# Fitting an antibody to a charged face of a KTSC domain

Arginines, glutamates and exposed hydrophobic side chains sit close together on this face of a KTSC domain-containing protein from *Paraburkholderia eburnea*. A binder has to cover the oily parts while giving each charge it shields from water something in return.

The target sequence: MTMTPVVSRIFAEIGYDPATRQMKVRFRDGRVHIHRRVPAFVYERFIESPRKYAYYQSKVERHYPAGYHEAEDHLED

The starting antibody Fv: VH: EVQLVESGGGVVQPGRSLRLSCAASGFTFSDSDMHWVRQAPGRGLEWVAVITHRGTWKHYVDSVKGRFTISRDNSKNTLYLQMNSLRAEDTAVYFCASDAEYGRSELAYWGQGTLVTVSS VL: DIQMTQSPSSLSASVGDRVTITCRASQSIRDDLNWYQQKPGKAPNLLIFAASKLQSGVPSRFSGSGSGTEFTLTISSLQPEDFAAYYCLQDKKAPYTFGQGTRLEIK

In silico complex, binder last:
Amino acid sequence: MTMTPVVSRIFAEIGYDPATRQMKVRFRDGRVHIHRRVPAFVYERFIESPRKYAYYQSKVERHYPAGYHEAEDHLED
Amino acid sequence: EVQLVESGGGVVQPGRSLRLSCAASGFTFSDSDMHWVRQAPGRGLEWVAVITHRGTWKHYVDSVKGRFTISRDNSKNTLYLQMNSLRAEDTAVYFCASDAEYGRSELAYWGQGTLVTVSS
Amino acid sequence: DIQMTQSPSSLSASVGDRVTITCRASQSIRDDLNWYQQKPGKAPNLLIFAASKLQSGVPSRFSGSGSGTEFTLTISSLQPEDFAAYYCLQDKKAPYTFGQGTRLEIK
Repeated sequence: MTMTPVVSRIFAEIGYDPATRQMKVRFRDGRVHIHRRVPAFVYERFIESPRKYAYYQSKVERHYPAGYHEAEDHLED
Repeated sequence: EVQLVESGGGVVQPGRSLRLSCAASGFTFSDSDMHWVRQAPGRGLEWVAVITHRGTWKHYVDSVKGRFTISRDNSKNTLYLQMNSLRAEDTAVYFCASDAEYGRSELAYWGQGTLVTVSS
Repeated sequence: DIQMTQSPSSLSASVGDRVTITCRASQSIRDDLNWYQQKPGKAPNLLIFAASKLQSGVPSRFSGSGSGTEFTLTISSLQPEDFAAYYCLQDKKAPYTFGQGTRLEIK
């Protein structure tokens, strides 16, 4: 999965794989979240958002929470 | 109300081409990934292809790679399947399907299908 | 590619019976599994997504369970309108793959 650096106080880089619909979010503090079942348009709006943290909380975390799949995903993908 | 309506099916000889259309309404088509799924008579479902919302990524089942092309026109709310070099085993009802917005699954909404028959 | 094996291939039951249908994946798909119902001559209809989440408008007698490689669809009290074919689908990774289907007949 290719990660794209972003301009944000909170996020360092964001990546997306349309074959698996997984989105990886690397925070500037080093944390990594993996979100499953993310539609391509949600990723693109997140990347393009001028208020990325607000978008992340309202659209990404609310609908595609990261904690659901962390134990399973890092072993396979 | 979500509606997906396929058209363009018919009877064609092997080796010929056919183009299917799927007209979409009742949802934001330009935000949706779109799929084709087929079902041979008396048989089960087979996923055929997907195209992302802007058309920048596509994927196909191996049996149709190089012969079928999925495409979309977001200004017309229409999904297409161009089927070239048709074979008898491509005979099926072809359905278009869409994902759901926000927290929905892949292949959540379906059309009624259009029949493609490939025979000599 | 991820193969999905569904059992049984056909099943007869009476109104009011509890029915279970199983689906097995050739590798772990976590909970990336949907269940569909298809009535004769009609398009499939989504029942369950993410292994266990009930689609809006689907009766509560339908339920799904499982994760990893083994999944079940349960109909708690079979109704006459439940006569149909049932399919599982993995949507973990493209190409997406269906089980072979289960035909449910009412006695």

Every structure and binding effect described here is a computational prediction, with no measurement behind it. Heavy and light chain residues carry H: and L:, target residues have no prefix, and numbering runs sequentially along each chain.

## The aromatic patch and the light chain's edge

The first candidate combines H:Y102L with L:D91P. H:Y102 rests against F41 and H63 and makes a backbone hydrogen bond with Y64, while L:D91 has no lasting contact. The pair is predicted to bind much worse. No reliable pose emerges; losing the ring could matter, as could proline's constraint on CDR-L3.

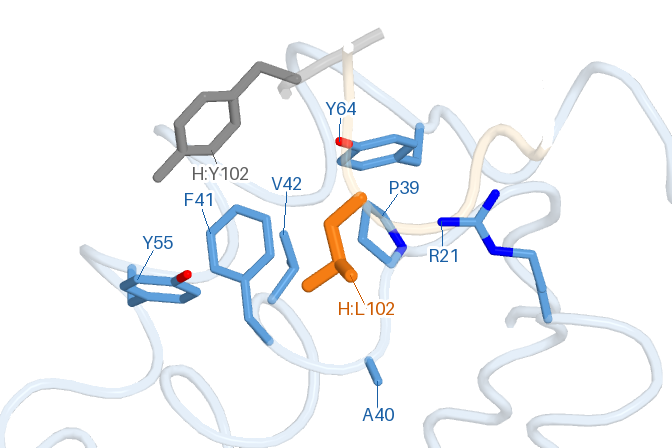
H:Y102L overlaid on the starting pose near F41 and Y64, with the old side chain gray, the new one orange and target residues blue. Only one of the repeated predictions is pictured each time, with dashes for its possible hydrogen bonds; the text goes by what most predictions agree on, which may be fewer bonds.

H:D31Y and L:K92S replace two charged residues: H:D31 touches F41 and pairs with R45, and L:K92 pairs with E76. Affinity is expected to fall sharply. The model cannot place the antibody with confidence, perhaps because of tyrosine's bulk or the removal of two salt bridges at once.

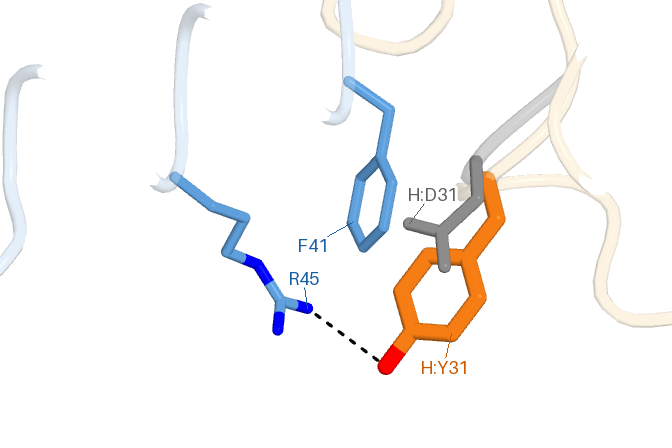
H:D31Y beside F41 and R45.

Next come H:G103K, at a glycine whose backbone bonds to Y64, and L:K92H, again at the partner of E76. This candidate is predicted to bind far worse. The pose shifts, neither new residue holds a contact, and salt bridges to D73 and R36 disappear. Lysine may not fit where glycine did.

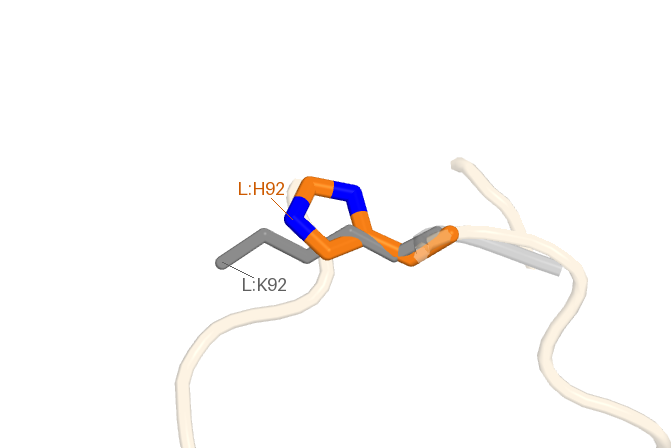
L:K92H, with the old binder overlaid on the new pose and no target residue close enough to draw.

L:D31E lengthens an aspartate that pairs with R36 and R37 and hydrogen-bonds to R37 and Y68. Its companion, L:Y96D, replaces a ring that grazes A19 and R21. Together they are expected to reduce affinity greatly. With no trustworthy pose, the cause stays open, though extra negative charge is evidently not enough.

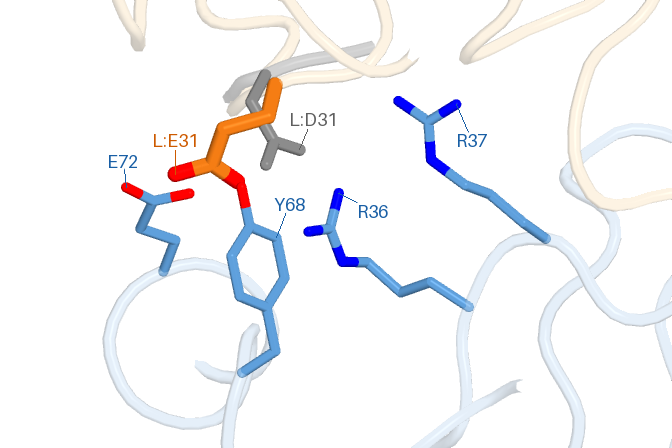
L:D31E overlaid on the starting pose near R36, R37 and Y68.

## CDR-H2 on the helix, CDR-L1 at the arginines

H:H53F alters a histidine lying against A40, F41 and E44. Alongside it, L:R30D reverses a charge that pairs with D73 and E76 but sits close to R36. The result is predicted to bind better and becomes the current lead. H:F53 keeps the same neighbors, L:D30 brushes R36, and the salt bridges to D73 and E76 are gone, including that of L:K92. A more hydrophobic ring and relief of repulsion from R36 are both plausible contributors.

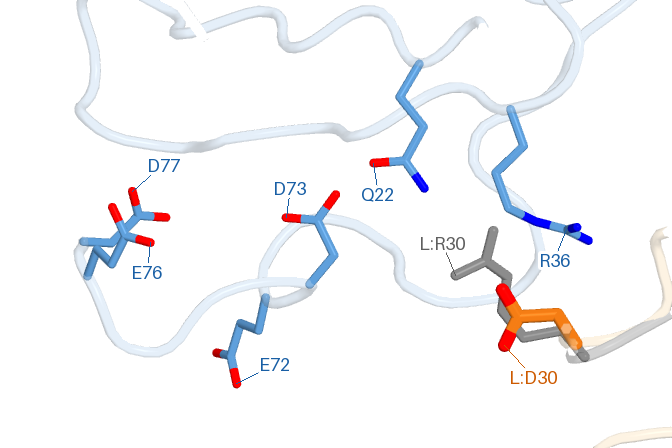
L:R30D among R36, E72, D73 and E76.

H:F53H restores histidine against A40, F41 and E44, while H:S105D charges a position with no stable contact. A large loss of affinity is expected. No convincing pose forms. Histidine allowed one in the starting design, so the new aspartate or the altered context may share responsibility.

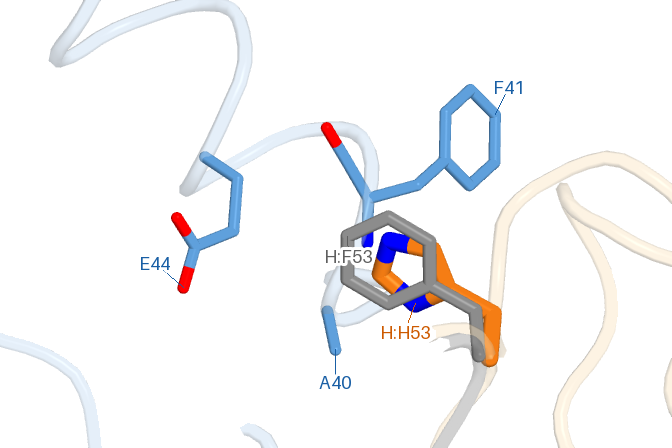
H:F53H overlaid on the lead's pose at A40, F41 and E44.

H:F53T shrinks the same ring, and H:G103R enlarges the glycine, which now skims P39 and Y64. This combination is predicted to bind much worse, and its pose is uncertain. Threonine probably covers less of the helix, and arginine may crowd the loop.

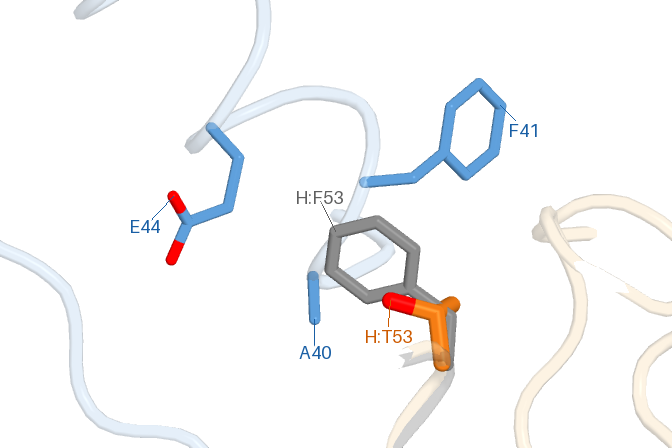
H:F53T overlaid on the lead's pose at A40, F41 and E44.

H:G103S is a smaller step at that glycine. It comes with L:D31E, whose aspartate here pairs with R36 and bonds to R37 through backbone. These mutations are expected to reduce affinity steeply. L:E31 keeps both interactions and H:S103 grazes R21; H:D99 gains a salt bridge to R21 as L:D32 loses one to R36. That exchange hardly explains so large a drop.

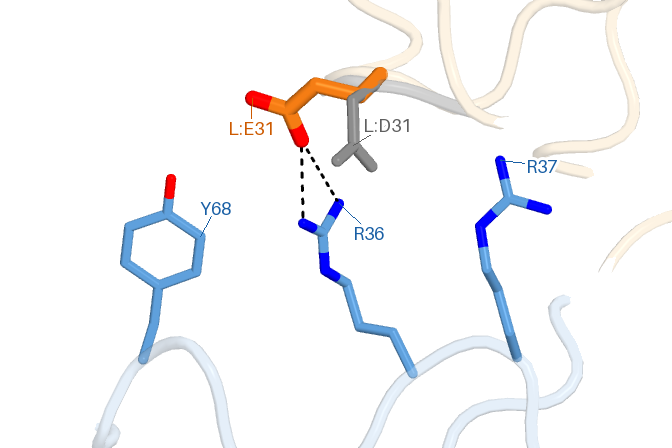
L:D31E beside R36, R37 and Y68.

## Around A40, R21 and R37

H:D33E and L:A50N enlarge two residues that only just reach A40 and R37, respectively. The candidate is predicted to bind far worse. It has no dependable pose, so tight space at either position is only a guess.

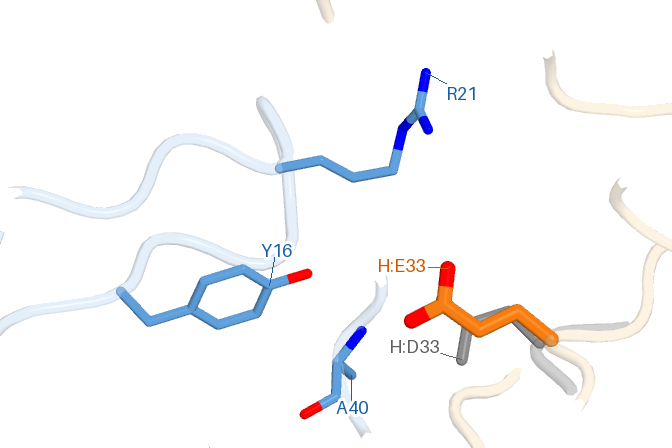
H:D33E overlaid on the lead's pose near Y16, R21 and A40.

H:Y102K replaces a tyrosine now in light contact with K59 and Y64, and L:L33Y changes a residue with no regular target contact. Predicted affinity stays about the same, and the lead stands. H:K102 lies against P39 and F41, suggesting that lysine's carbon chain can stand in for a ring. L:D91 gains a backbone hydrogen bond to R21 while L:D31 loses its own to R37.

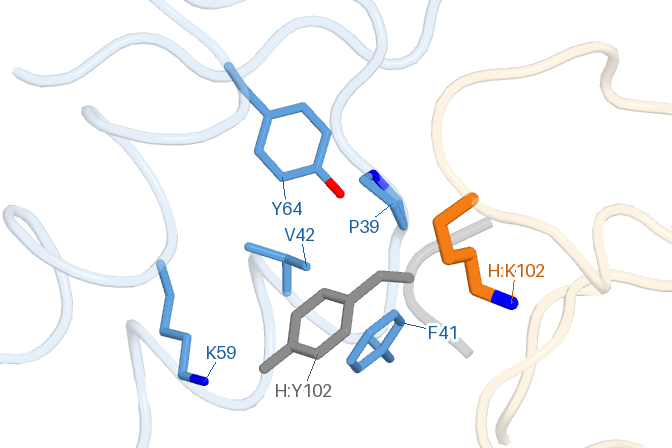
H:Y102K near P39, F41, K59 and Y64.

H:D33I and L:D31W make two aspartates hydrophobic, one at the edge of A40 and the other engaging R36 and R37. Affinity is expected to drop heavily. The complex has no well-defined pose. Tryptophan cannot form the salt bridge to R36, although isoleucine may contribute to the loss too.

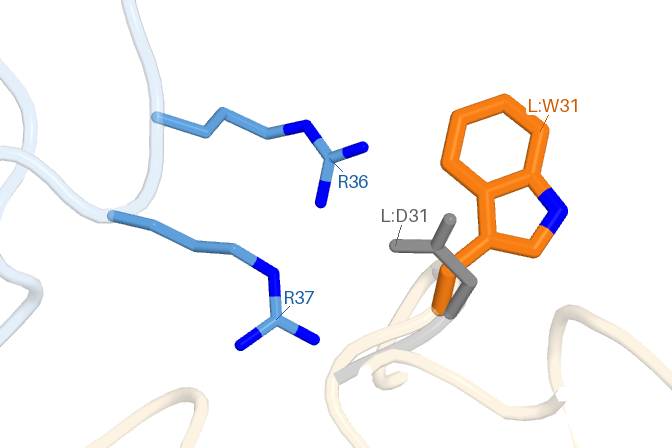
L:D31W overlaid on the lead's pose at R36 and R37.

H:T52R and H:F53Y change neighbors that both rest on A40, with the ring also covering F41 and E44. The pair is predicted to bind much worse. H:Y53 retains those contacts, and H:Y102 gains a backbone hydrogen bond to Y64. H:R52 bonds to the backbone of P18 but presses against R21, making repulsion a likely cost.

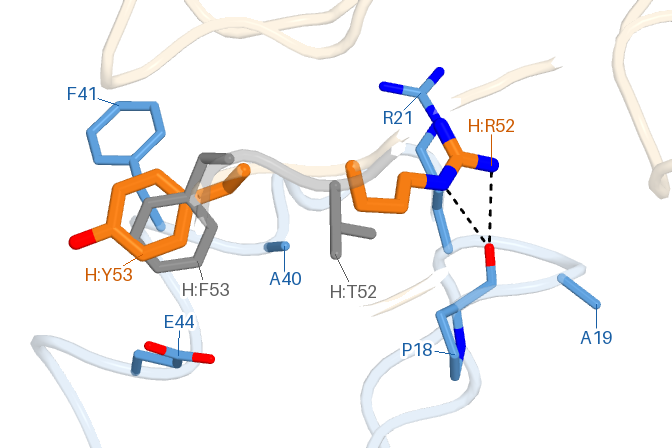
H:T52R and H:F53Y near P18, R21, A40, F41 and E44.

H:E106F removes an acid that lies along R21 and pairs with it, while L:L33E adds one at a noncontacting position. Little change in affinity is expected, so neither is kept. H:F106 still rests on R21, L:E33 brushes R37, H:R104 nears the like-charged R36, and L:D31 loses its backbone bond to R37. A ring against arginine may partly replace the salt bridge.

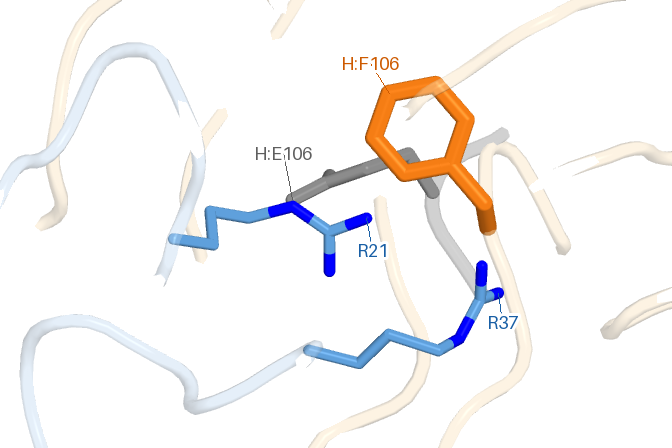
H:E106F beside R21 and R37.

H:D31A trims the residue touching F41 and pairing with R45, and L:A50Q extends the alanine near R37. This candidate is predicted to bind about as well as the lead, which stays. H:A31 keeps the F41 contact and L:Q50 settles against R37, though the L:D31 backbone bond is lost. The R45 salt bridge seems dispensable, unless glutamine compensates.

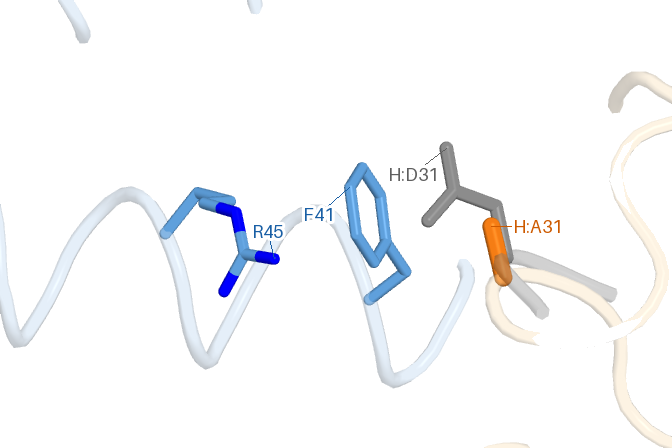
H:D31A beside F41 and R45.

## CDR-H3 and the flanking salt bridges

H:D99P replaces an aspartate with no persistent contact, and H:R104Y an arginine that grazes R37. They are expected to enhance affinity, and both join the current lead. Neither new residue holds a target contact, but H:Y102 now rests on Y64 and L:D91 gains a backbone hydrogen bond to R21. The benefit may be indirect: proline could stiffen the loop, and tyrosine removes a positive charge near R37.

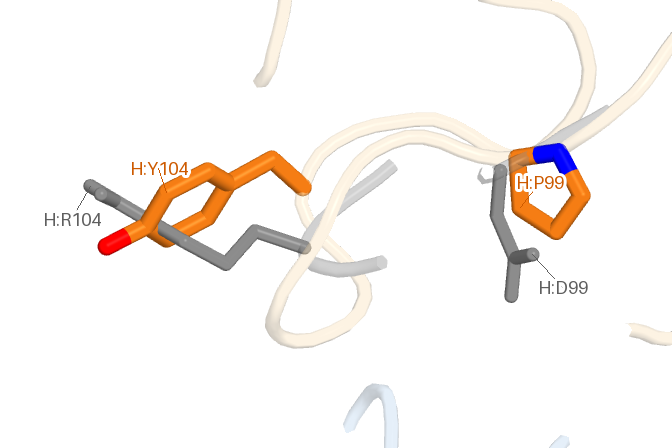
H:D99P and H:R104Y, with no target residue close enough to draw.

H:Y102E replaces the ring lying on H63 and Y64, while H:G103Y fills out the glycine close to R21, R37, P39 and Y64. The outcome is a candidate predicted to bind far worse. Neither position maintains contact, possibly because glutamate suits the patch poorly or the new ring displaces the loop.

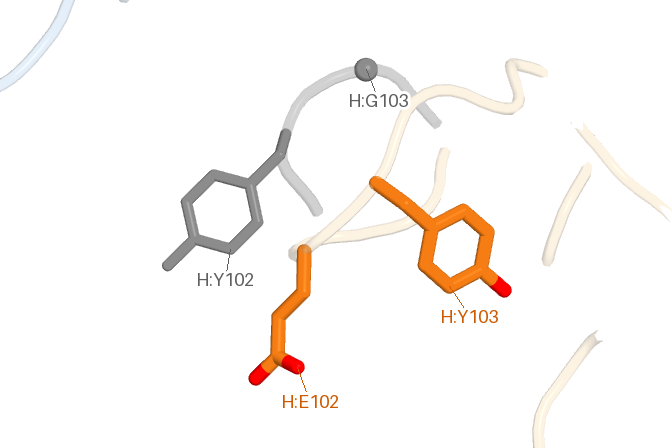
H:Y102E and H:G103Y, with the old binder overlaid on the new pose and no target residue close enough to draw.

H:R54K changes the partner of E44 and E48, and L:D32L the partner of R36 and R37. Affinity is expected to hold roughly level, leaving the lead in place. H:K54 pairs only with E44, L:L32 makes no steady contact, and L:D30 and L:D31 lose interactions with the arginines. New CDR-H3 contacts with R21 and R37 may offset these losses.

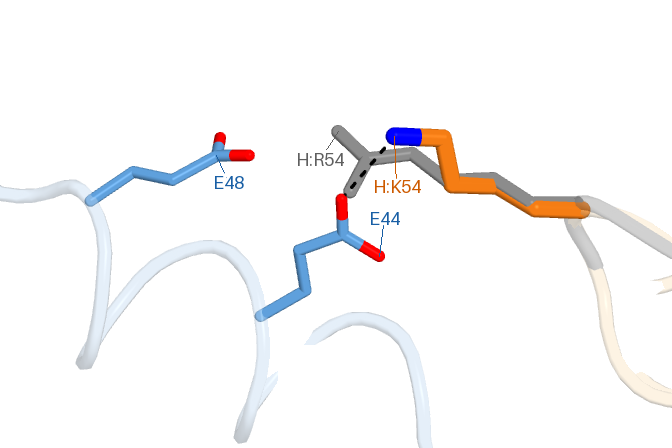
H:R54K beside E44 and E48.

## What this surface asks of a binder

The best design carries H:H53F, H:D99P, H:R104Y and L:R30D. It has a confidently modelled interface and is predicted to bind far better than the start.

Its sequence: VH: EVQLVESGGGVVQPGRSLRLSCAASGFTFSDSDMHWVRQAPGRGLEWVAVITFRGTWKHYVDSVKGRFTISRDNSKNTLYLQMNSLRAEDTAVYFCASPAEYGYSELAYWGQGTLVTVSS VL: DIQMTQSPSSLSASVGDRVTITCRASQSIDDDLNWYQQKPGKAPNLLIFAASKLQSGVPSRFSGSGSGTEFTLTISSLQPEDFAAYYCLQDKKAPYTFGQGTRLEIK

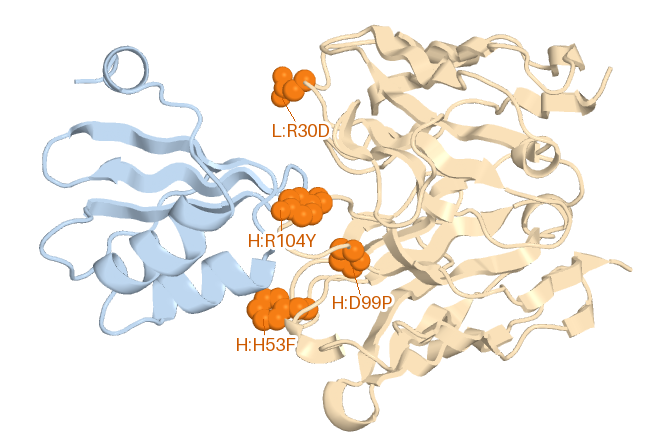
The final complex, with the target pale blue, the binder pale orange and the mutated side chains as orange spheres.

Since mutations came in pairs, their individual contributions remain inferences. The predictions favor a hydrophobic ring at H:53 over A40, F41 and E44, with a compact H:T52 beside it. H:W57 covers P18 and A19, and H:Y102 covers H63 and Y64, though lysine was tolerated there in an earlier lead. L:K93 rests on T20, and L:A94 bonds backbone to backbone with A19.

They also favor acids facing the target's arginines: L:D30 at R36, L:D31 and L:D32 at R36 and R37, L:D91 and H:E106 at R21, and H:D31 at R45. H:R54 supplies positive charge to E44 and E48. Several of these salt bridges can be traded for other contacts at little predicted cost.

The changes to avoid are arginines aimed at R21 or R36 and replacements of H:G103, L:D31 or H:D33, since every candidate altering one of those three is predicted to bind much worse.